A nanobody against a DUF7448 domain-containing protein

The site on this DUF7448 domain-containing protein posed a mixed chemical problem. Its strands and loops placed aliphatic side chains beside hydroxyl groups and lysines, so a binder had to cover hydrocarbon without depriving neighbouring polar groups of partners. All structures and binding effects described here were computed, and would need to be confirmed by experiment.

Target sequence: MRRNRMYRWHNDDFEFEGLVGKTFTRVDKKGSDELVFYDTDGEIYVMYHEQDCCESVYIEDIDGDLEDLLHSPVLMAEEVRQEGKDSDWGTSTWTFYKIATIKGTVTLRWLGESNGYYSESVDFVRVTNEDDKRSYQENN

Starting nanobody: QLQLVESGGGLVQAGGSMRLSCAASGSLINYVVGWHRQAPGKQRELVAAILNEIVYYDDSVKGRFTISRDNTKNTVYLQMNSLKVEDTAVYYCARIEFGGGGTFYWGQGTQVTVSS

Computed backbone of the complex, before any changes:
């Protein structure tokens, strides 16, 4: 289980639709666990899952080209959740993010699975904690 | 059905100015509206776009063109200053919808001719 680099409650929850009007200079995909968005104002936004215990929440698919999100303002951003199929061992949730610039549209698909007792949701935060921000700015 | 009508084109000398209008039959609030242009033998290209207070300009026109809107008239404008011969094209406005892979609702176009 990958250890989270930050805690959600040290930073600001951010509504995905609030990305409309932002211009990104960089978008990093960290395996299937994390997407990090860097904007022209020096703000950093992180899409990830705050691990609780025994759930699995990850990027299952990306449709489109992440480079199409760079150097043009975001013109559309929306989030849709859908309950997945239940199984003998638990539940699942699909979370879709659709985001577009004039260059193209990207759809991010996350799958969350648990025994029914843990969060299957995706977290989206604006990084406001100074140590966390430094960590994302100084990576490598 | 949404209808978009462009107007304001014509002949202008290089260095001159011209304002294009795109009148819509319905509200443009919260919709992306773009001005595109197509020169003879070239592909149609986006020139500028507006979503409420958010604006985008192609690098070739940044600093010379200004997109704006008047919500009481359901109209989007393209103010074109310091016109160059290479700005000669048919200019189209479009309402751009990103749902379902993207959809464009086009107007009929207005000709802009910049003479040297």
């Amino acid at each position: 289980m990958r250890r989270n680099r930050m805690y959600r409650w040290h930073n600001d929850d951010f509504e995905f639709e609030g990305l409309v009007g932002k211009t990104f200079t960089r978008v990093d995909k960290k395996g299937s666990d994390e997407l990090v968005f860097y904007d022209t104002d020096g703000e950093i936004y992180v899409m990830y899952h705050e691990q609780d215990c025994c759930e699995s929440v990850y990027i299952e698919d990306i449709d489109g080209d992440l480079e199409d999100l760079l150097h043009s303002p975001v013109l559309m951003a929306e989030e849709v959740r859908q309950e997945g199929k239940d199984s003998d061992w638990g539940t699942s949730t699909w979370t879709f993010y659709k985001i577009a610039t004039i260059k193209g549209t990207v759809t991010l698909r996350w799958l969350g699975e648990s025994n029914g007792y843990y969060s299957e949701s995706v977290d989206f935060v604006r990084v406001t904690n100074e140590d966390d921000k430094r960590s994302y700015q100084e990576n490598n | 059905q949404l209808q978009l009508v462009e107007s304001g084109g014509g002949l202008v000398q290089a260095g001159g100015s011209m304002r294009l209008s795109c009148a819509a039959s319905g509200s443009l609030i919260n919709y992306v509206v773009g001005w595109h242009r197509q020169a003879p033998g070239k592909q149609r290209e986006l020139v500028a776009a507006i979503l409420n207070e958010i604006v985008y300009y192609d690098d070739s026109v940044k600093g010379r063109f200004t997109i704006s809107r008047d919500n009481t008239k359901n109209t989007v404008y393209l103010q074109m200053n310091s016109l160059k011969v290479e700005d000669t094209a048919v200019y189209y406005c479009a309402r751009i919808e990103f749902g379902g892979g993207g959809t464009f609702y086009w107007g009929q176009g207005t000709q802009v001719t910049v003479s040297s």

Residues were numbered sequentially along each chain, not by an antibody convention. In the starting model, the nanobody's three binding loops, CDR1, CDR2 and CDR3, converged on target Leu75, while its framework residue Leu46 lay against target Ile102. Each candidate was made from the running best and compared with it.

The first candidate was Y56F+G100F. In the binder, Tyr56 of CDR2 had rested on target Ile102, and Gly100 of CDR3 had grazed target Lys98. The prediction was a regression from the starting design, and no reliable complex emerged. Either the lost hydroxyl or the ring replacing a flexible glycine could have been responsible.

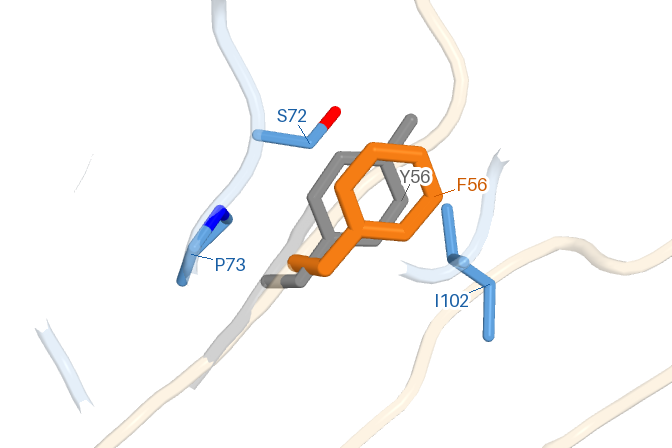
Y56F near target Ser72, Pro73 and Ile102, with the old side chain gray, the new one orange and target residues blue. Here and below, any dashes link polar atoms that lie close in one sampled model; the text counts only contacts that most of the models share.

L51I changed a CDR2 leucine that lay against target Leu75. Predicted binding deteriorated, and the swap was dropped. The variant could not be placed with confidence. Isoleucine matches leucine in size but branches nearer the backbone, which suggested that shape mattered here as well as hydrophobicity.

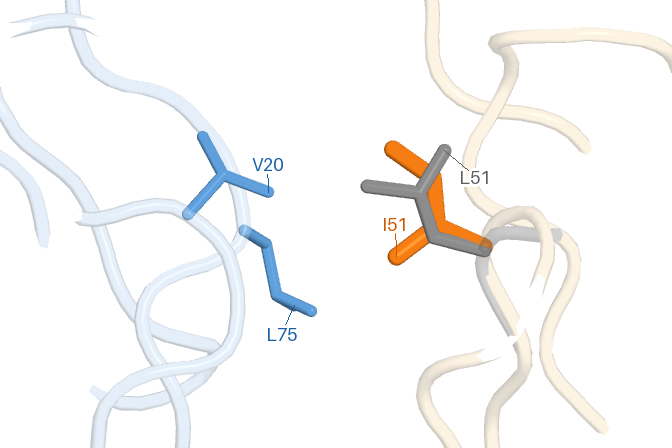
L51I laid onto the earlier design's pose, beside target Val20 and Leu75.

G100D+G102L replaced two CDR3 glycines, of which Gly100 had only brushed target Lys98 and Gly102 had no lasting partner. The computed verdict was a greatly improved binder, which became the running best. Binder Leu102 now leaned on target Ile102, while Asp100 just reached target Thr105. Elsewhere, binder Ile96 gained contact with target Ile102, and Tyr56 with target Ser72. Fuller burial of Ile102 and a less floppy loop were plausible causes, although neither swap was tested alone.

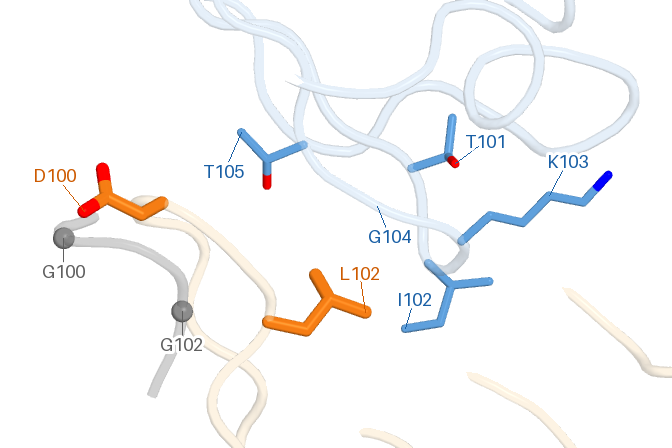
G100D+G102L with the target segment from Thr101 to Thr105.

I54N+F98M altered CDR2 Ile54, which covered target Val20, Gly21 and Pro73, and CDR3 Phe98, which covered target Leu75, Met76 and Ala100. In silico, the pair lowered affinity sharply and was rejected. No convincing arrangement remained. A polar amide and a flexible thioether may have loosened two nonpolar contacts at once, but their shares could not be separated.

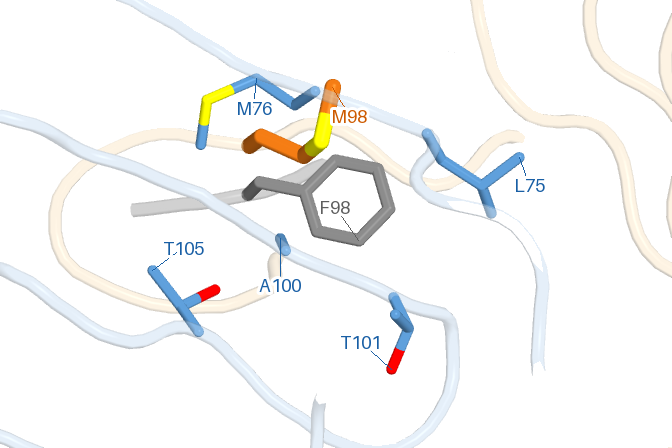
F98M superimposed on the earlier design's pose, near target Leu75, Met76 and Ala100.

F98L alone removed the same ring from target Leu75, Met76 and Ala100. It left the binder, by prediction, neither tighter nor looser, so Phe98 stayed. Leucine held on to Leu75 and Met76 but lost Ala100, and the backbone of binder Gly99 gained a hydrogen bond to target Thr105. An aromatic ring therefore seemed dispensable here.

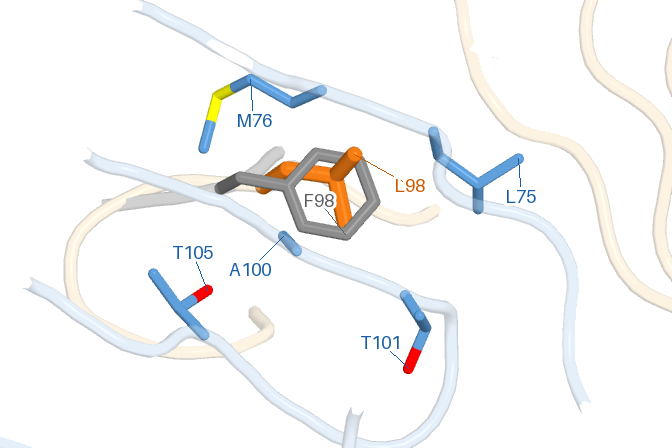
F98L with target Leu75, Met76, Ala100 and Thr105.

L102Y enlarged the binder leucine that sat on target Ile102. The modelled result was a step back from the running best, and leucine was kept. Tyrosine nevertheless touched target Ile102 and Gly104 and hydrogen-bonded to the backbone of target Thr101 and Gly104. These added contacts did not explain the loss.

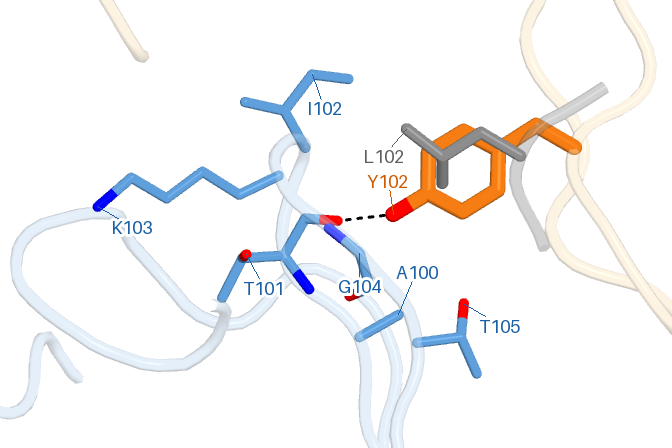
L102Y with target Thr101, Ile102 and Gly104.

L51I was then tried in the design carrying Asp100 and Leu102, where binder Leu51 still met target Leu75. Computed binding deteriorated severely, and the swap was discarded. The complex was again uncertain. A loss in two backgrounds strengthened the inference that this contact depended on leucine's shape.

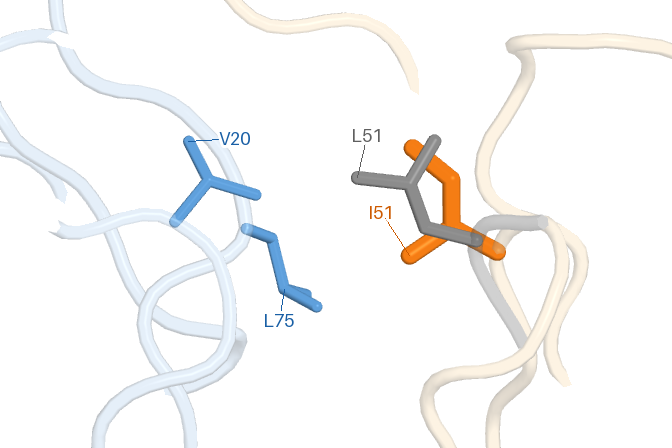
L51I beside target Val20 and Leu75.

F98P+G101D changed binder Phe98, seated on target Leu75, Met76 and Ala100, and Gly101, which skimmed target Thr105. The predicted verdict was a badly impaired binder, and the running best stood. No dependable binding geometry was found. Proline restricts the backbone and replacing glycine removes further freedom, so either swap might have distorted CDR3.

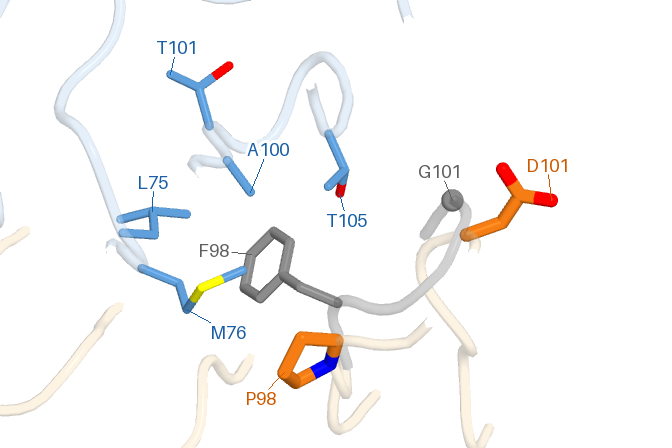
F98P+G101D with target Leu75, Met76, Ala100 and Thr105.

F98T+D100G exchanged that same phenylalanine along with binder Asp100, which had made glancing contact with target Thr105. The calculations pointed to much lower affinity, and neither swap was kept. New contacts could not be assigned. Threonine was probably too short and polar to cover target Leu75 and Met76, though the restored glycine may also have slackened the loop.

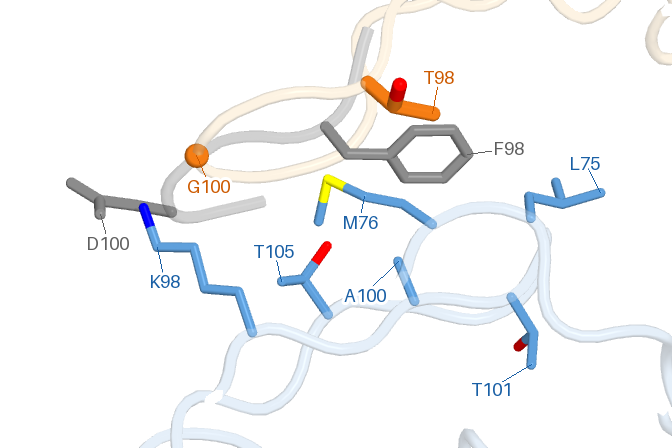
F98T+D100G with target Leu75, Met76, Lys98 and Thr105.

V32R+L51S replaced Val32 of CDR1 and Leu51 of CDR2, both in contact with target Leu75. The pair was expected to make a far looser binder and was set aside. The model offered no trustworthy placement. A long cation and a small alcohol were presumably poor company for the target's leucine, but their effects were not isolated.

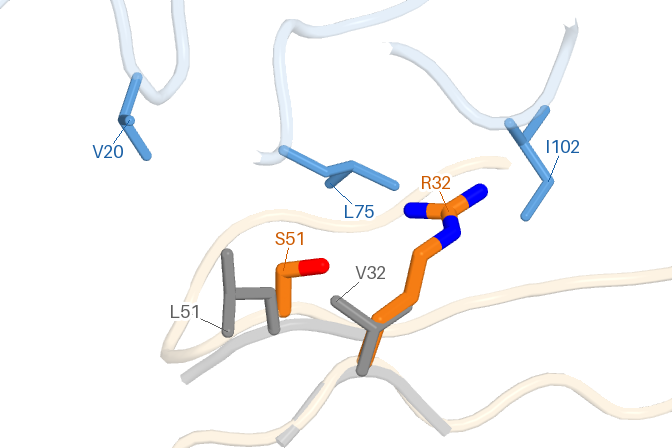
V32R+L51S overlaid on the earlier design's pose, with target Val20, Leu75 and Ile102.

Y56R substituted the binder tyrosine that by now spanned target Ser72, Pro73 and Ile102. This was a large predicted regression from the running best, which was retained. With no credible complex, the cause remained open, although arginine's length or positive charge may have suited this lysine-bearing surface poorly.

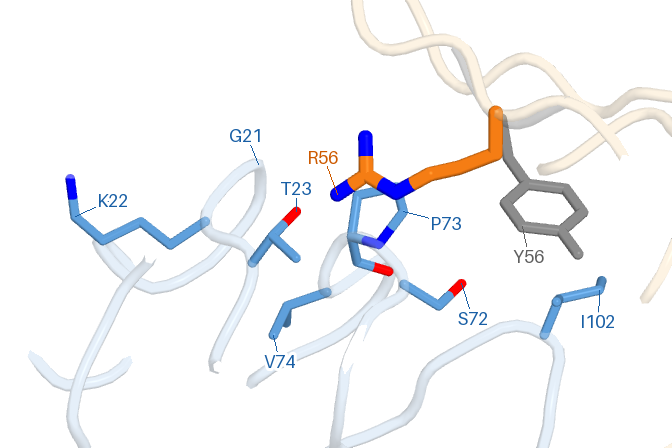
Y56R laid onto the earlier design's pose, near target Lys22, Ser72, Pro73 and Ile102.

F98Q put an amide in place of the ring lying on target Leu75, Met76 and Ala100. Modelled binding fell steeply, so phenylalanine remained. The variant had no well-defined bound position. Set beside the tolerated leucine, this single swap implied that position 98 needed nonpolar character, probably because burying an amide costs hydrogen bonds to water.

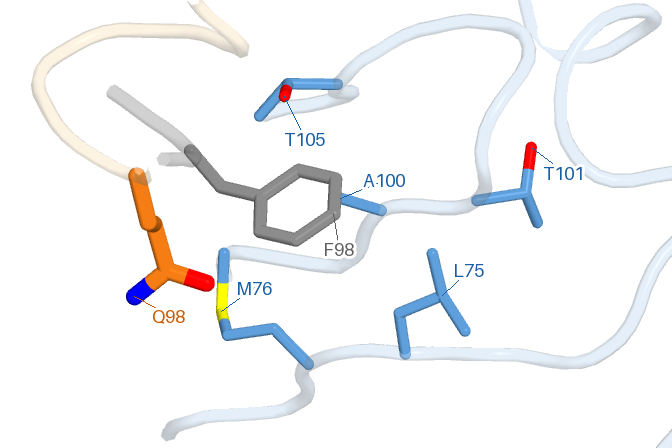
F98Q with target Leu75, Met76 and Ala100.

Y56E introduced a carboxylate where binder Tyr56 had met target Ser72, Pro73 and Ile102. The computed verdict was an improved binder, and it became the running best. Glu56 gave up Ile102 but stayed against Ser72 and Pro73, and formed a hydrogen bond to Ser72. A good acceptor beside that serine was a likely advantage, consistent with the poorer predictions for arginine and for the pair containing phenylalanine, as neither side chain offers one.

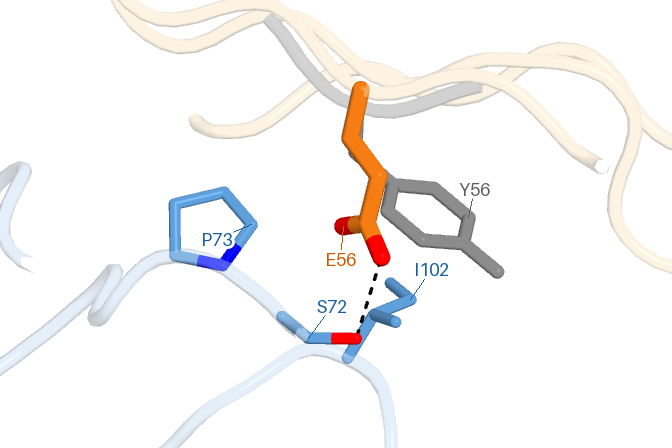
Y56E with target Ser72, Pro73 and Ile102.

V32Y+L102Q changed binder Val32, which touched target Leu75, and binder Leu102, which lay across target Ile102 and Gly104. In silico, affinity dropped greatly, and the pair was not carried forward. No interface could be described with confidence. Tyrosine may have crowded Leu75, glutamine may have covered Ile102 poorly, or both.

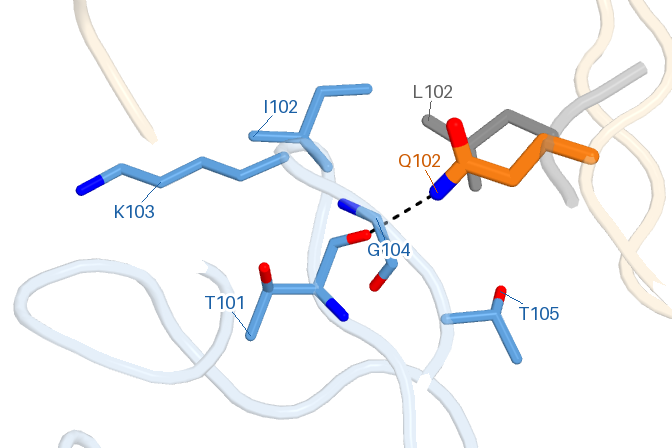
L102Q with target Ile102, Gly104 and their neighbours.

F98L+F104Y combined a swap of binder Phe98, still on target Leu75, Met76 and Ala100, with one of CDR3 Phe104, which had no persistent target contact. The pair was predicted to make a tighter binder and became the running best. Leu98 kept Leu75 and Met76, and Tyr104 lightly touched target Ile102. The binder's Gly99 backbone hydrogen-bonded to target Thr105, and its Asp100 formed a salt bridge with target Lys98. F98L had earlier produced that hydrogen bond without a predicted gain, so the benefit may have come from a resettling of CDR3 that allowed the salt bridge. Tyr104 could not take sole credit, because it was never tried alone and Glu56 had arrived in the meantime.

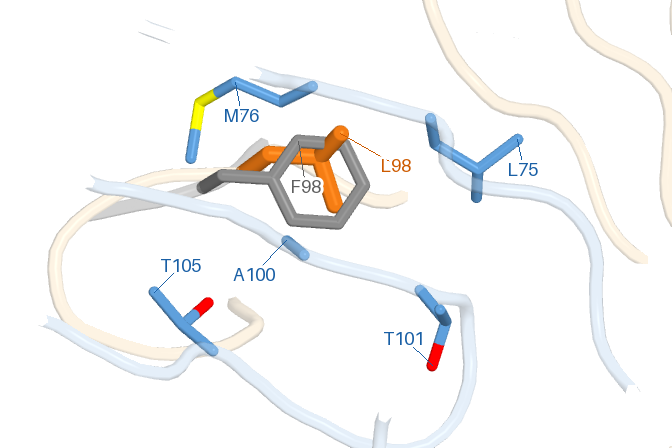
F98L beside target Leu75, Met76, Ala100 and Thr105.

This candidate was the best overall. It differed from the start by Y56E+F98L+G100D+G102L+F104Y, had a confidently modelled interface, and was predicted to bind far better.

Its sequence: QLQLVESGGGLVQAGGSMRLSCAASGSLINYVVGWHRQAPGKQRELVAAILNEIVEYDDSVKGRFTISRDNTKNTVYLQMNSLKVEDTAVYYCARIELGDGLTYYWGQGTQVTVSS

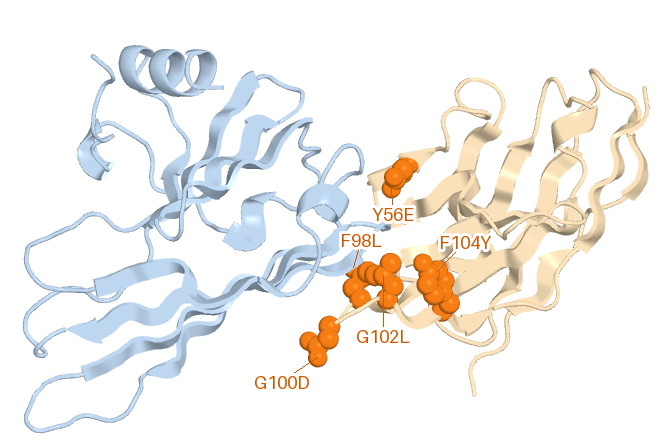
The whole final complex, with the target pale blue, the binder pale orange and side chains that differ from the start as orange spheres.

Taken together, the predictions favored nonpolar cover over two target residues, Leu75 and Ile102. Around Leu75 stood binder Val32, Leu51 and either leucine or phenylalanine at position 98, which also reached target Met76. Around Ile102 stood binder Leu46, Ile96 and Leu102, while binder Ile54 covered target Gly21 and Pro73. Polar groups were favored where they had specific partners: binder Glu56 with target Ser72, the Gly99 backbone with target Thr105, and Asp100 with target Lys98.

The single swaps argued against isoleucine at binder position 51, arginine at 56, glutamine at 98 and tyrosine at 102. The paired swaps cautioned, less decisively, against large or charged residues at 32, polar ones at 51, 54 and 102, and proline or threonine at 98. The binder that the predictions preferred met the target's hydrocarbon with well-fitted aliphatic side chains and placed carboxylates within reach of its serine and lysine.